An arginine on a β-strand of the target, a class I SAM-dependent methyltransferase from Actinomycetota, lay where all three CDRs of the starting nanobody converged. Every structure and every shift in binding described here came from computation, not experiment.

Target sequence: MQPGNHAEAPAQAPTASYRDSGTVEAWNERYATRGMVWGTDPNRFLADYATGLTPRRVLDLGCGQGRNAVWLATQGHRVTGIDLSPVAIEQARRLAVDHAVEVLFEVANVVEEWMPPPGAFDLVVLSYLQLAPHDRRVAHAKAAESVAPGGTVWLIAHHSDNITDGFAGPQYPEVLFDEKALAADFGELELLRNEKVFRDVEGEDGVVRVAHDILLVATKPAVPDG

Starting nanobody, numbered sequentially along the chain: EVQLVESGGGTVQPGGSLRLSCEVSGTISDTYFAGWDRQAPGKQRELVATIASNGEITYADSVKGRFAISRDKDKNTVYLEMNNLKPEDTAVYYCDVESIDERTPQLIHSWGQGTQVTVSS

The predicted pose of the binder on its target:
């Protein structure tokens, strides 16, 4: 859930504010002025999926302030987190220290200069990495490249229906997506789940409303041997 | 660049022990993971043990209590003590290091060439 969007504003037409909301400077400002924008607990759907997994090499792509990355590390995983915001990464490093875990954090722009080692991770997590279609396809391709044979891409994001039928989240249609977009982006993987899920969100008025998210769980085929 | 040289593999009877070594050369950041993977014939590579730069250790459930990972910082070497070996431990064992290149914001993941461990009755 995005703290700056839930409960406050009605949907607005996509404008220059989309450009501003996606820049390093815009994200740094949000993180610097709002504290832990996403809270410190993991995403609920991620926790449901990952609780009880044996230790894995995990990549948190677009990790932000580190709530998911640090939680995964407390579960015994080897975690690397990548985000474009140096402010968020510094906050993520402090969060890791507070929980007495080690996470490798790197400031890098996933869409541009960052290049993962191919096949280096058993689990690749994308949590609310909301990008316009061209940049989205780049990030999703790098995620697919970085997952090992037999490994998993796990993705949670705001569904395109959230702007009209849901609550909170980005109000710019071009950074929302649906099952069809994800099936195209991850066409070389086996899709185990690619579906809308629902998340309860309490507004500032105390009323619980429902956000529409999209959940993808996809696996890279294992090395064939018969 | 980081280079890894594994040694210590071999053939042993069930219940036996082996010690794997991985010499790490090159420059890595102060924050890294080092560890061991294995790949049995026809199986996917799996994470066996990890030691973090802060000393934190994790194991796969299948080896917990039988294997012990350790590090000698003076020799820049990572060890895997394998005890009570079973036929299902038969695999090529790979040392690996994950770190971030200090000169560029790039993730480095280096693998050794592997050392064979065979547990046969």
């Amino acid at each position: 859930m995005q703290p700056g969007n839930h409960a406050e504003a009605p949907a607005q037409a996509p404008t220059a504010s989309y450009r501003d909301s996606g820049t390093v400077e815009a994200w740094n400002e949000r993180y610097a002025t709002r504290g832990m924008v996403w809270g410190t607990d993991p995403n609920r759907f991620l926790a449901d999926y990952a609780t009880g997994l044996t230790p894995r090499r995990v990549l948190d792509l677009g990790c932000g302030q580190g709530r998911n990355a640090v939680w995964l590390a407390t579960q015994g995983h080897r975690v690397t987190g990548i985000d474009l915001s140096p402010v968020a990464i510094e906050q993520a490093r402090r969060l890791a220290v507070d929980h007495a875990v080690e996470v490798l954090f790197e400031v890098a722009n996933v869409v541009e200069e960052w290049m993962p080692p191919p096949g280096a991770f058993d689990l690749v997590v994308l949590s609310y990495l909301q990008l316009a279609p061209h940049d989205r396809r780049v990030a999703h391709a790098k995620a697919a490249e970085s997952v090992a044979p037999g490994g998993t891409v796990w993705l949670i994001a705001h569904h395109s229906d959230n702007i009209t039928d849901g609550f909170a989240g980005p109000q710019y249609p071009e950074v929302l997506f649906d099952e069809k977009a994800l099936a195209a982006d991850f066409g070389e993987l086996e899709l185990l789940r690619n579906e809308k899920v629902f998340r309860d969100v309490e507004g500032e008025d105390g009323v619980v409303r429902v956000a529409h998210d999209i959940l993808l769980v996809a696996t890279k085929p294992a090395v064939p041997d018969g | 660049e980081v280079q890894l040289v594994e040694s210590g593999g071999g053939t042993v009877q069930p219940g036996g022990s082996l010690r794997l070594s991985c010499e790490v050369s090159g420059t890595i950041s102060d924050t890294y993971f080092a560890g061991w993977d294995r790949q049995a014939p026809g199986k996917q590579r799996e994470l066996v043990a990890t030691i973090a730069s802060n000393g934190e250790i994790t194991y796969a459930d299948s080896v917990k209590g039988r294997f012990a990972i350790s590090r000698d910082k003076d020799k820049n070497t990572v060890y895997l003590e394998m005890n009570n070996l079973k036929p299902e431990d038969t695999a090529v064992y790979y040392c690996d290091v994950e770190s971030i290149d200090e000169r560029t914001p790039q993730l480095i993941h280096s693998w050794g060439q592997g050392t064979q461990v065979t547990v046969s009755s």

That arginine, R78, met binder F33 through packing, T50 through a hydrogen bond and D96 through a salt bridge. Nearby, target R57 paired with binder D37 and D96. CDR2 hydrogen-bonded to target E102, while L107 in CDR3 rested against target T80, P117 and F121. Each trial was compared with the reference, the best design up to that point.

Trial 1 made F33→E + P105→H + L107→M. F33 had packed against target R78 and L104, P105 against target E106, and L107 against the patch around target F121. The variant scored far below the reference and had no reliable pose. Trading an aromatic ring for a charge may have cost packing, although the mutations could not be separated.

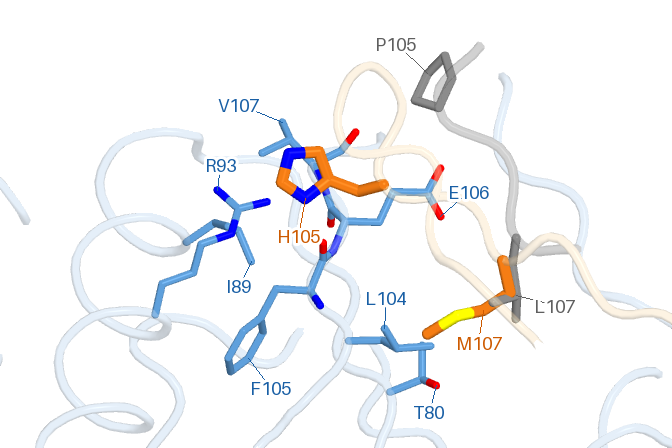
L107→M and P105→H overlaid on the reference pose near target T80, L104 and E106, with old side chains gray, new ones orange and target residues blue. Here and below, any dashes link polar atoms that lie close in one sampled model; only those that persist from model to model count as bonds in the text.

Trial 2 tested T50→E, replacing the threonine that lay against target R78 and hydrogen-bonded to it. Predicted affinity was far lower, and the binder could not be placed with confidence. An acid beside arginine looks attractive, but glutamate may have been too long for this spot, and binder D96 already supplied a countercharge.

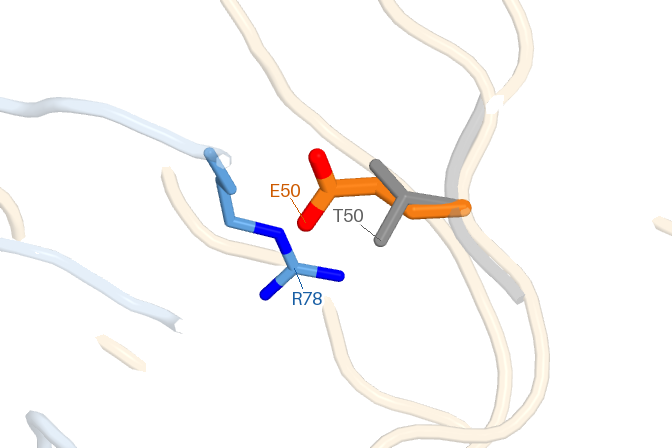
T50→E overlaid on the reference pose beside target R78.

Trial 3 combined Y32→M + T50→D. Y32 had only grazed target L104, whereas T50 held target R78. The pair underperformed greatly in silico, leaving the pose uncertain. Since the shorter acid also fared poorly, charge at position 50 was a plausible shared cause, though Y32→M could have contributed.

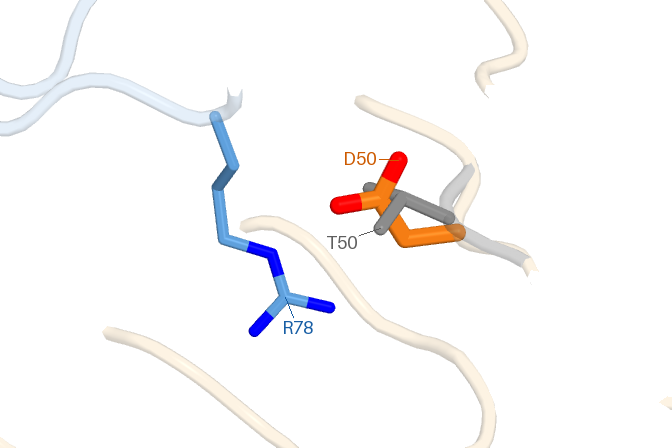
T50→D overlaid on the reference pose beside target R78.

Trial 4 introduced F33→S + S53→T, altering the ring that covered target R78 and L104 and the serine bonded to target E102. It was far inferior by the score, with no dependable complex. Threonine retains a hydroxyl, so loss of the ring seemed the likelier cause.

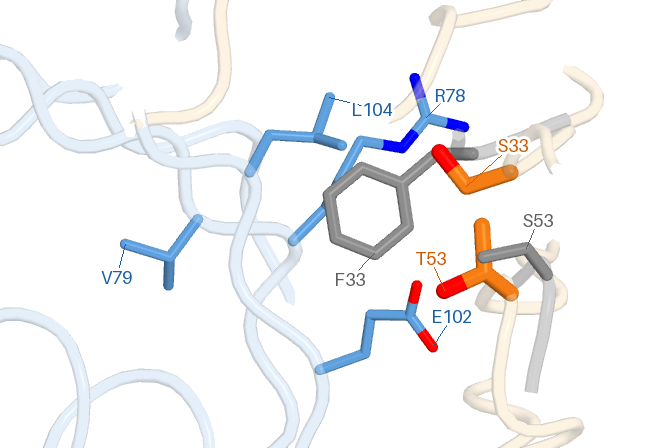
F33→S and S53→T overlaid on the reference pose near target R78, E102 and L104.

Trial 5 made T31→S + E56→R. T31 had leaned on target L104, and binder E56 had brushed target A100, V101 and E102. This design scored far above the starting one and became the reference. The binder's new R56 packed against target A100 and V101 and hydrogen-bonded to the A100 backbone, while S31 only skimmed target L104. Removing a negative charge near target E102 and adding a long hydrogen-bond donor probably helped, but neither mutation was tested alone.

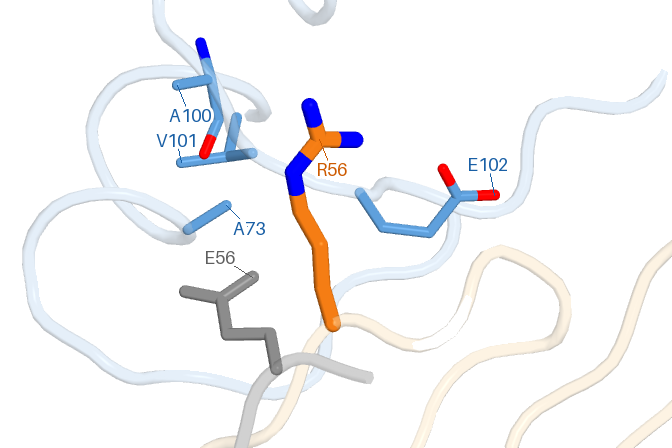
E56→R with target A73, A100, V101 and E102.

Trial 6 tried R56→F + Q106→Y + L107→F. Binder R56 had engaged target A100 and V101, Q106 had made a backbone hydrogen bond with target E106, and L107 had touched target W114, P117 and F121. Predicted affinity fell far lower, and no trustworthy pose emerged. Phenylalanine could not have supplied arginine's side-chain hydrogen bond, and any of the new rings might have caused crowding.

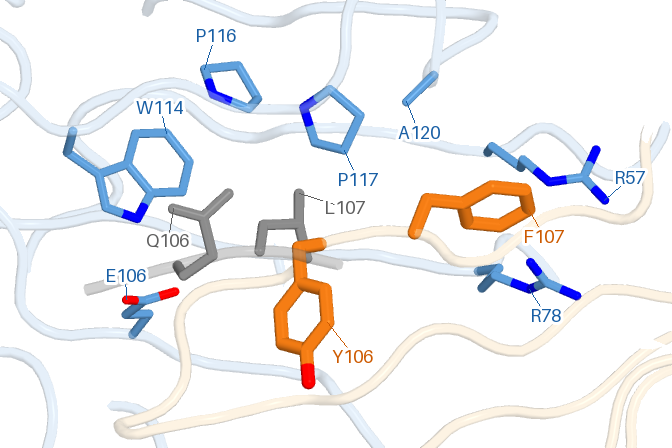
L107→F and Q106→Y overlaid on the reference pose near target E106, W114 and P117.

Trial 7 paired G35→Q + H109→W. G35 had sat just within reach of target R78, and H109 against target A120. The variant underperformed by a wide margin in silico, and its placement was unresolved. Both mutations added bulk, perhaps more than the space near the target's arginines allowed.

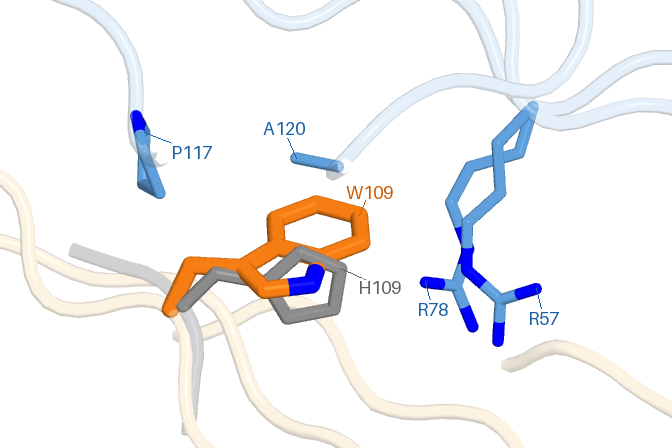
H109→W overlaid on the reference pose near target R57, R78 and A120.

Trial 8 made F33→Y + P105→G. F33 had covered target R78, E102 and L104, while P105 lightly touched target E106 and W114. The design scored about level with the reference, which was retained. Y33 preserved the ring's packing and hydrogen-bonded to the backbone of target E102. Any benefit may have been offset by lost packing elsewhere and by binder D37 approaching the like-charged target D122.

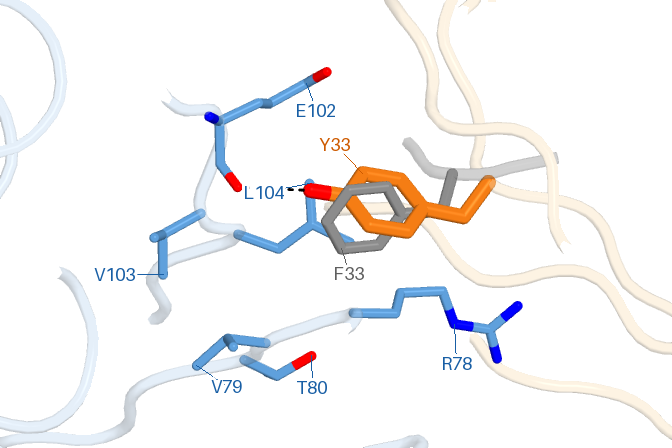
F33→Y with target R78, E102 and L104.

Trial 9 introduced A34→W + L107→W. A34 had scarcely reached target R78, and L107 had lain on target W114, P117 and F121. The result was inferior by the score. W34 found no consistent partner, W107 packed against target T80, P117 and F121, and binder R56 lost its hydrogen bond to target A100. The large rings may have nudged the binder out of its earlier fit.

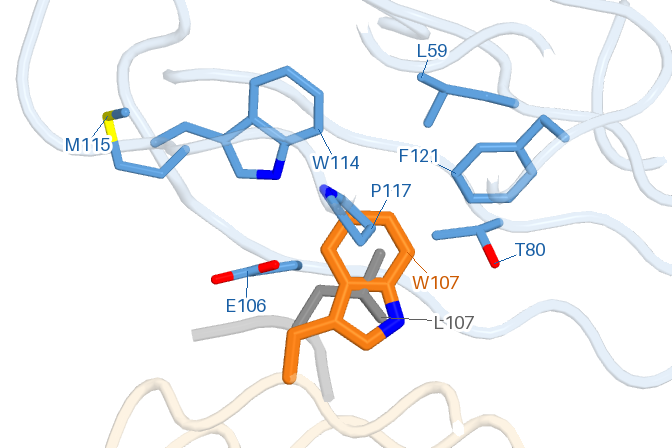
L107→W with target T80, W114, P117 and F121.

Trial 10 tested F33→L alone, at the ring spanning target R78, E102 and L104. Predicted affinity was much lower, without a credible pose. Hydrophobicity was apparently not enough. A flat aromatic face, which can lie along an arginine's guanidinium group, would explain why tyrosine was tolerated while variants with leucine, serine or glutamate fared poorly.

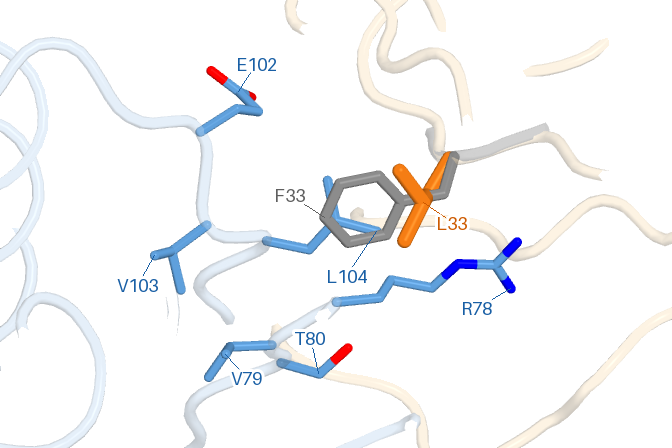
F33→L overlaid on the reference pose near target R78, E102 and L104.

Trial 11 combined S31→L + A34→Y + T104→K, at binder residues that had only brushed target L104, R78 and E106, respectively. It outperformed the reference in silico, and all three mutations were carried forward. The new side chains touched the same partners just as lightly, and binder L47 lost its packing against target R78, so the contacts did not explain the gain.

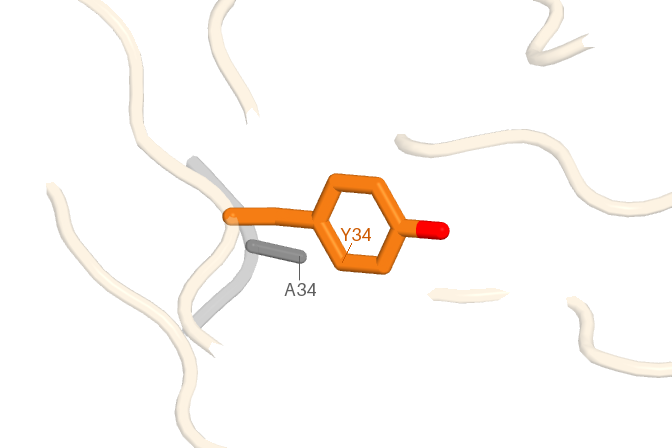
A34→Y, with no target residue near enough to be drawn.

Trial 12 made L107→Y, where leucine had rested on target T80, P117 and F121. Predicted affinity was higher, making this the reference. Y107 lay against target P117, A120 and F121, and binder L31 and L47 gained packing, although N54 lost its hydrogen bond to target E102. A ring plausibly suited the proline and phenylalanine surface. Earlier variants carrying phenylalanine or tryptophan here had included other mutations, so they could not establish whether the hydroxyl mattered.

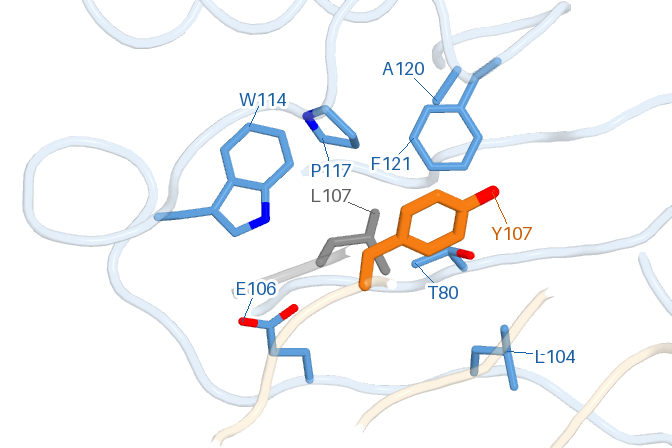
L107→Y with target P117, A120 and F121.

Trial 13 tried T50→S + Y107→D + H109→Y. T50 had bonded to target R78, Y107 had covered the patch around target F121, and H109 now leaned on target R57. The variant scored far below the reference. It was modelled in a different pose, with D107 hydrogen-bonded to target H158 and against G169, S50 near target R34, and Y109 near target R19 and Y172. Putting an acid on a nonpolar patch may have helped dislodge the original arrangement.

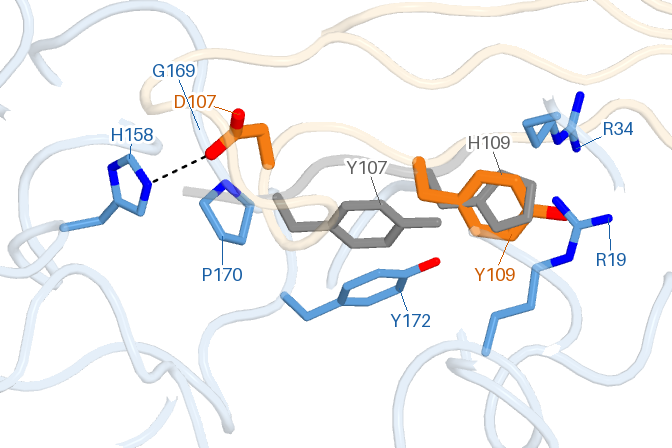
Y107→D and H109→Y near target R19, H158, G169 and Y172, with the earlier binder overlaid on the variant's pose.

Trial 14 tested D96→E, lengthening the acid that bridged target R57 and R78. The design was far inferior by the score. E96 kept the salt bridge to R78 but not to R57, which also lost its packing with binder W111. Because the charge was unchanged, the position of the carboxylate probably mattered.

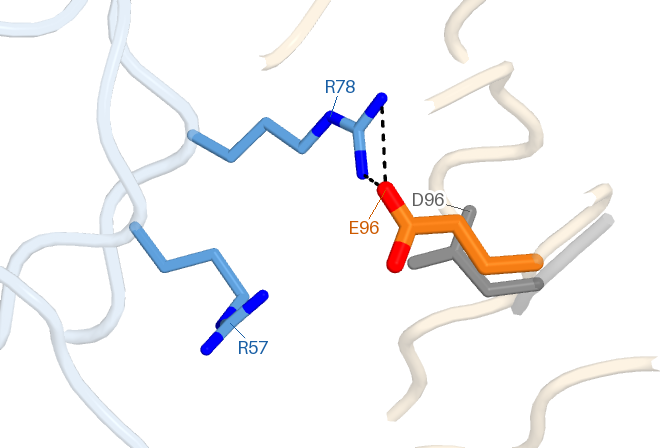
D96→E with target R57 and R78.

Trial 15 paired L31→Y + N54→Y. L31 had packed against target L104, while N54 lay on target E102 and hydrogen-bonded to the backbone of target A100. The variant underperformed heavily in silico. Y31 only grazed L104, Y54 met E102 through packing and a backbone hydrogen bond, and binder R56 exchanged its bond to target T74 for bonds to A100 and E102. These contacts did not clearly account for so large a drop.

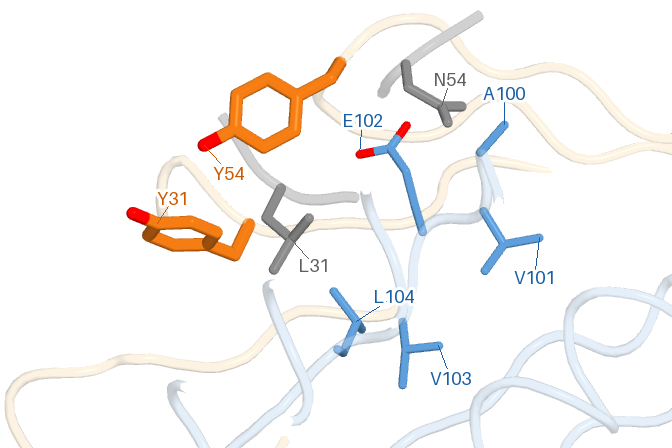
N54→Y and L31→Y with target A100, E102 and L104.

Trial 16 made L31→S + S99→Y. L31 had rested on target L104, which S99 touched only faintly. This design was superior by the score and became the reference. S31 packed against target E102 and hydrogen-bonded to it, binder H109 gained a hydrogen bond to target R57, and Y99 remained at the edge of L104. The added polar contacts may have helped, but neither mutation could take sole credit.

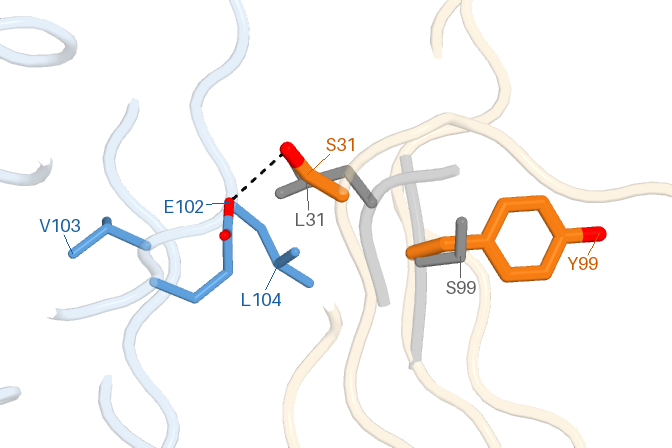
L31→S and S99→Y with target E102, V103 and L104.

The design from trial 16 was the best overall, with a confidently modelled interface and a predicted affinity far higher than the start. It carried T31→S + A34→Y + E56→R + S99→Y + T104→K + L107→Y.

Final nanobody: EVQLVESGGGTVQPGGSLRLSCEVSGTISDSYFYGWDRQAPGKQRELVATIASNGRITYADSVKGRFAISRDKDKNTVYLEMNNLKPEDTAVYYCDVEYIDERKPQYIHSWGQGTQVTVSS

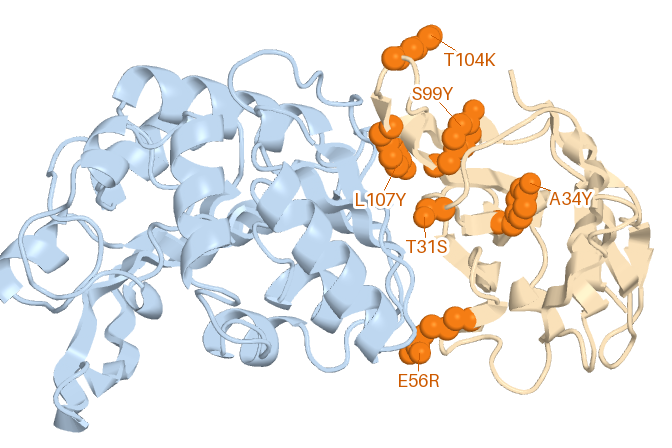
The whole final complex, with the target pale blue, the binder pale orange and side chains that differ from the start as orange spheres.

The predictions favored a binder built around target R78 and R57: an aromatic ring at binder position 33, threonine at 50 and aspartate at 96, supported by salt bridges from D37 and E98. On one flank they favored tyrosine at 107 against target P117 and F121. On the other, with less direct evidence, they favored arginine at 56 beside target V101 and small polar residues at 31, 53 and 54 around target E102. They disfavored losing the ring at 33, placing an acid at 50 or lengthening the acid at 96. More tentatively, they also argued against an acid at 107 and added bulk at 35, 54 or 109.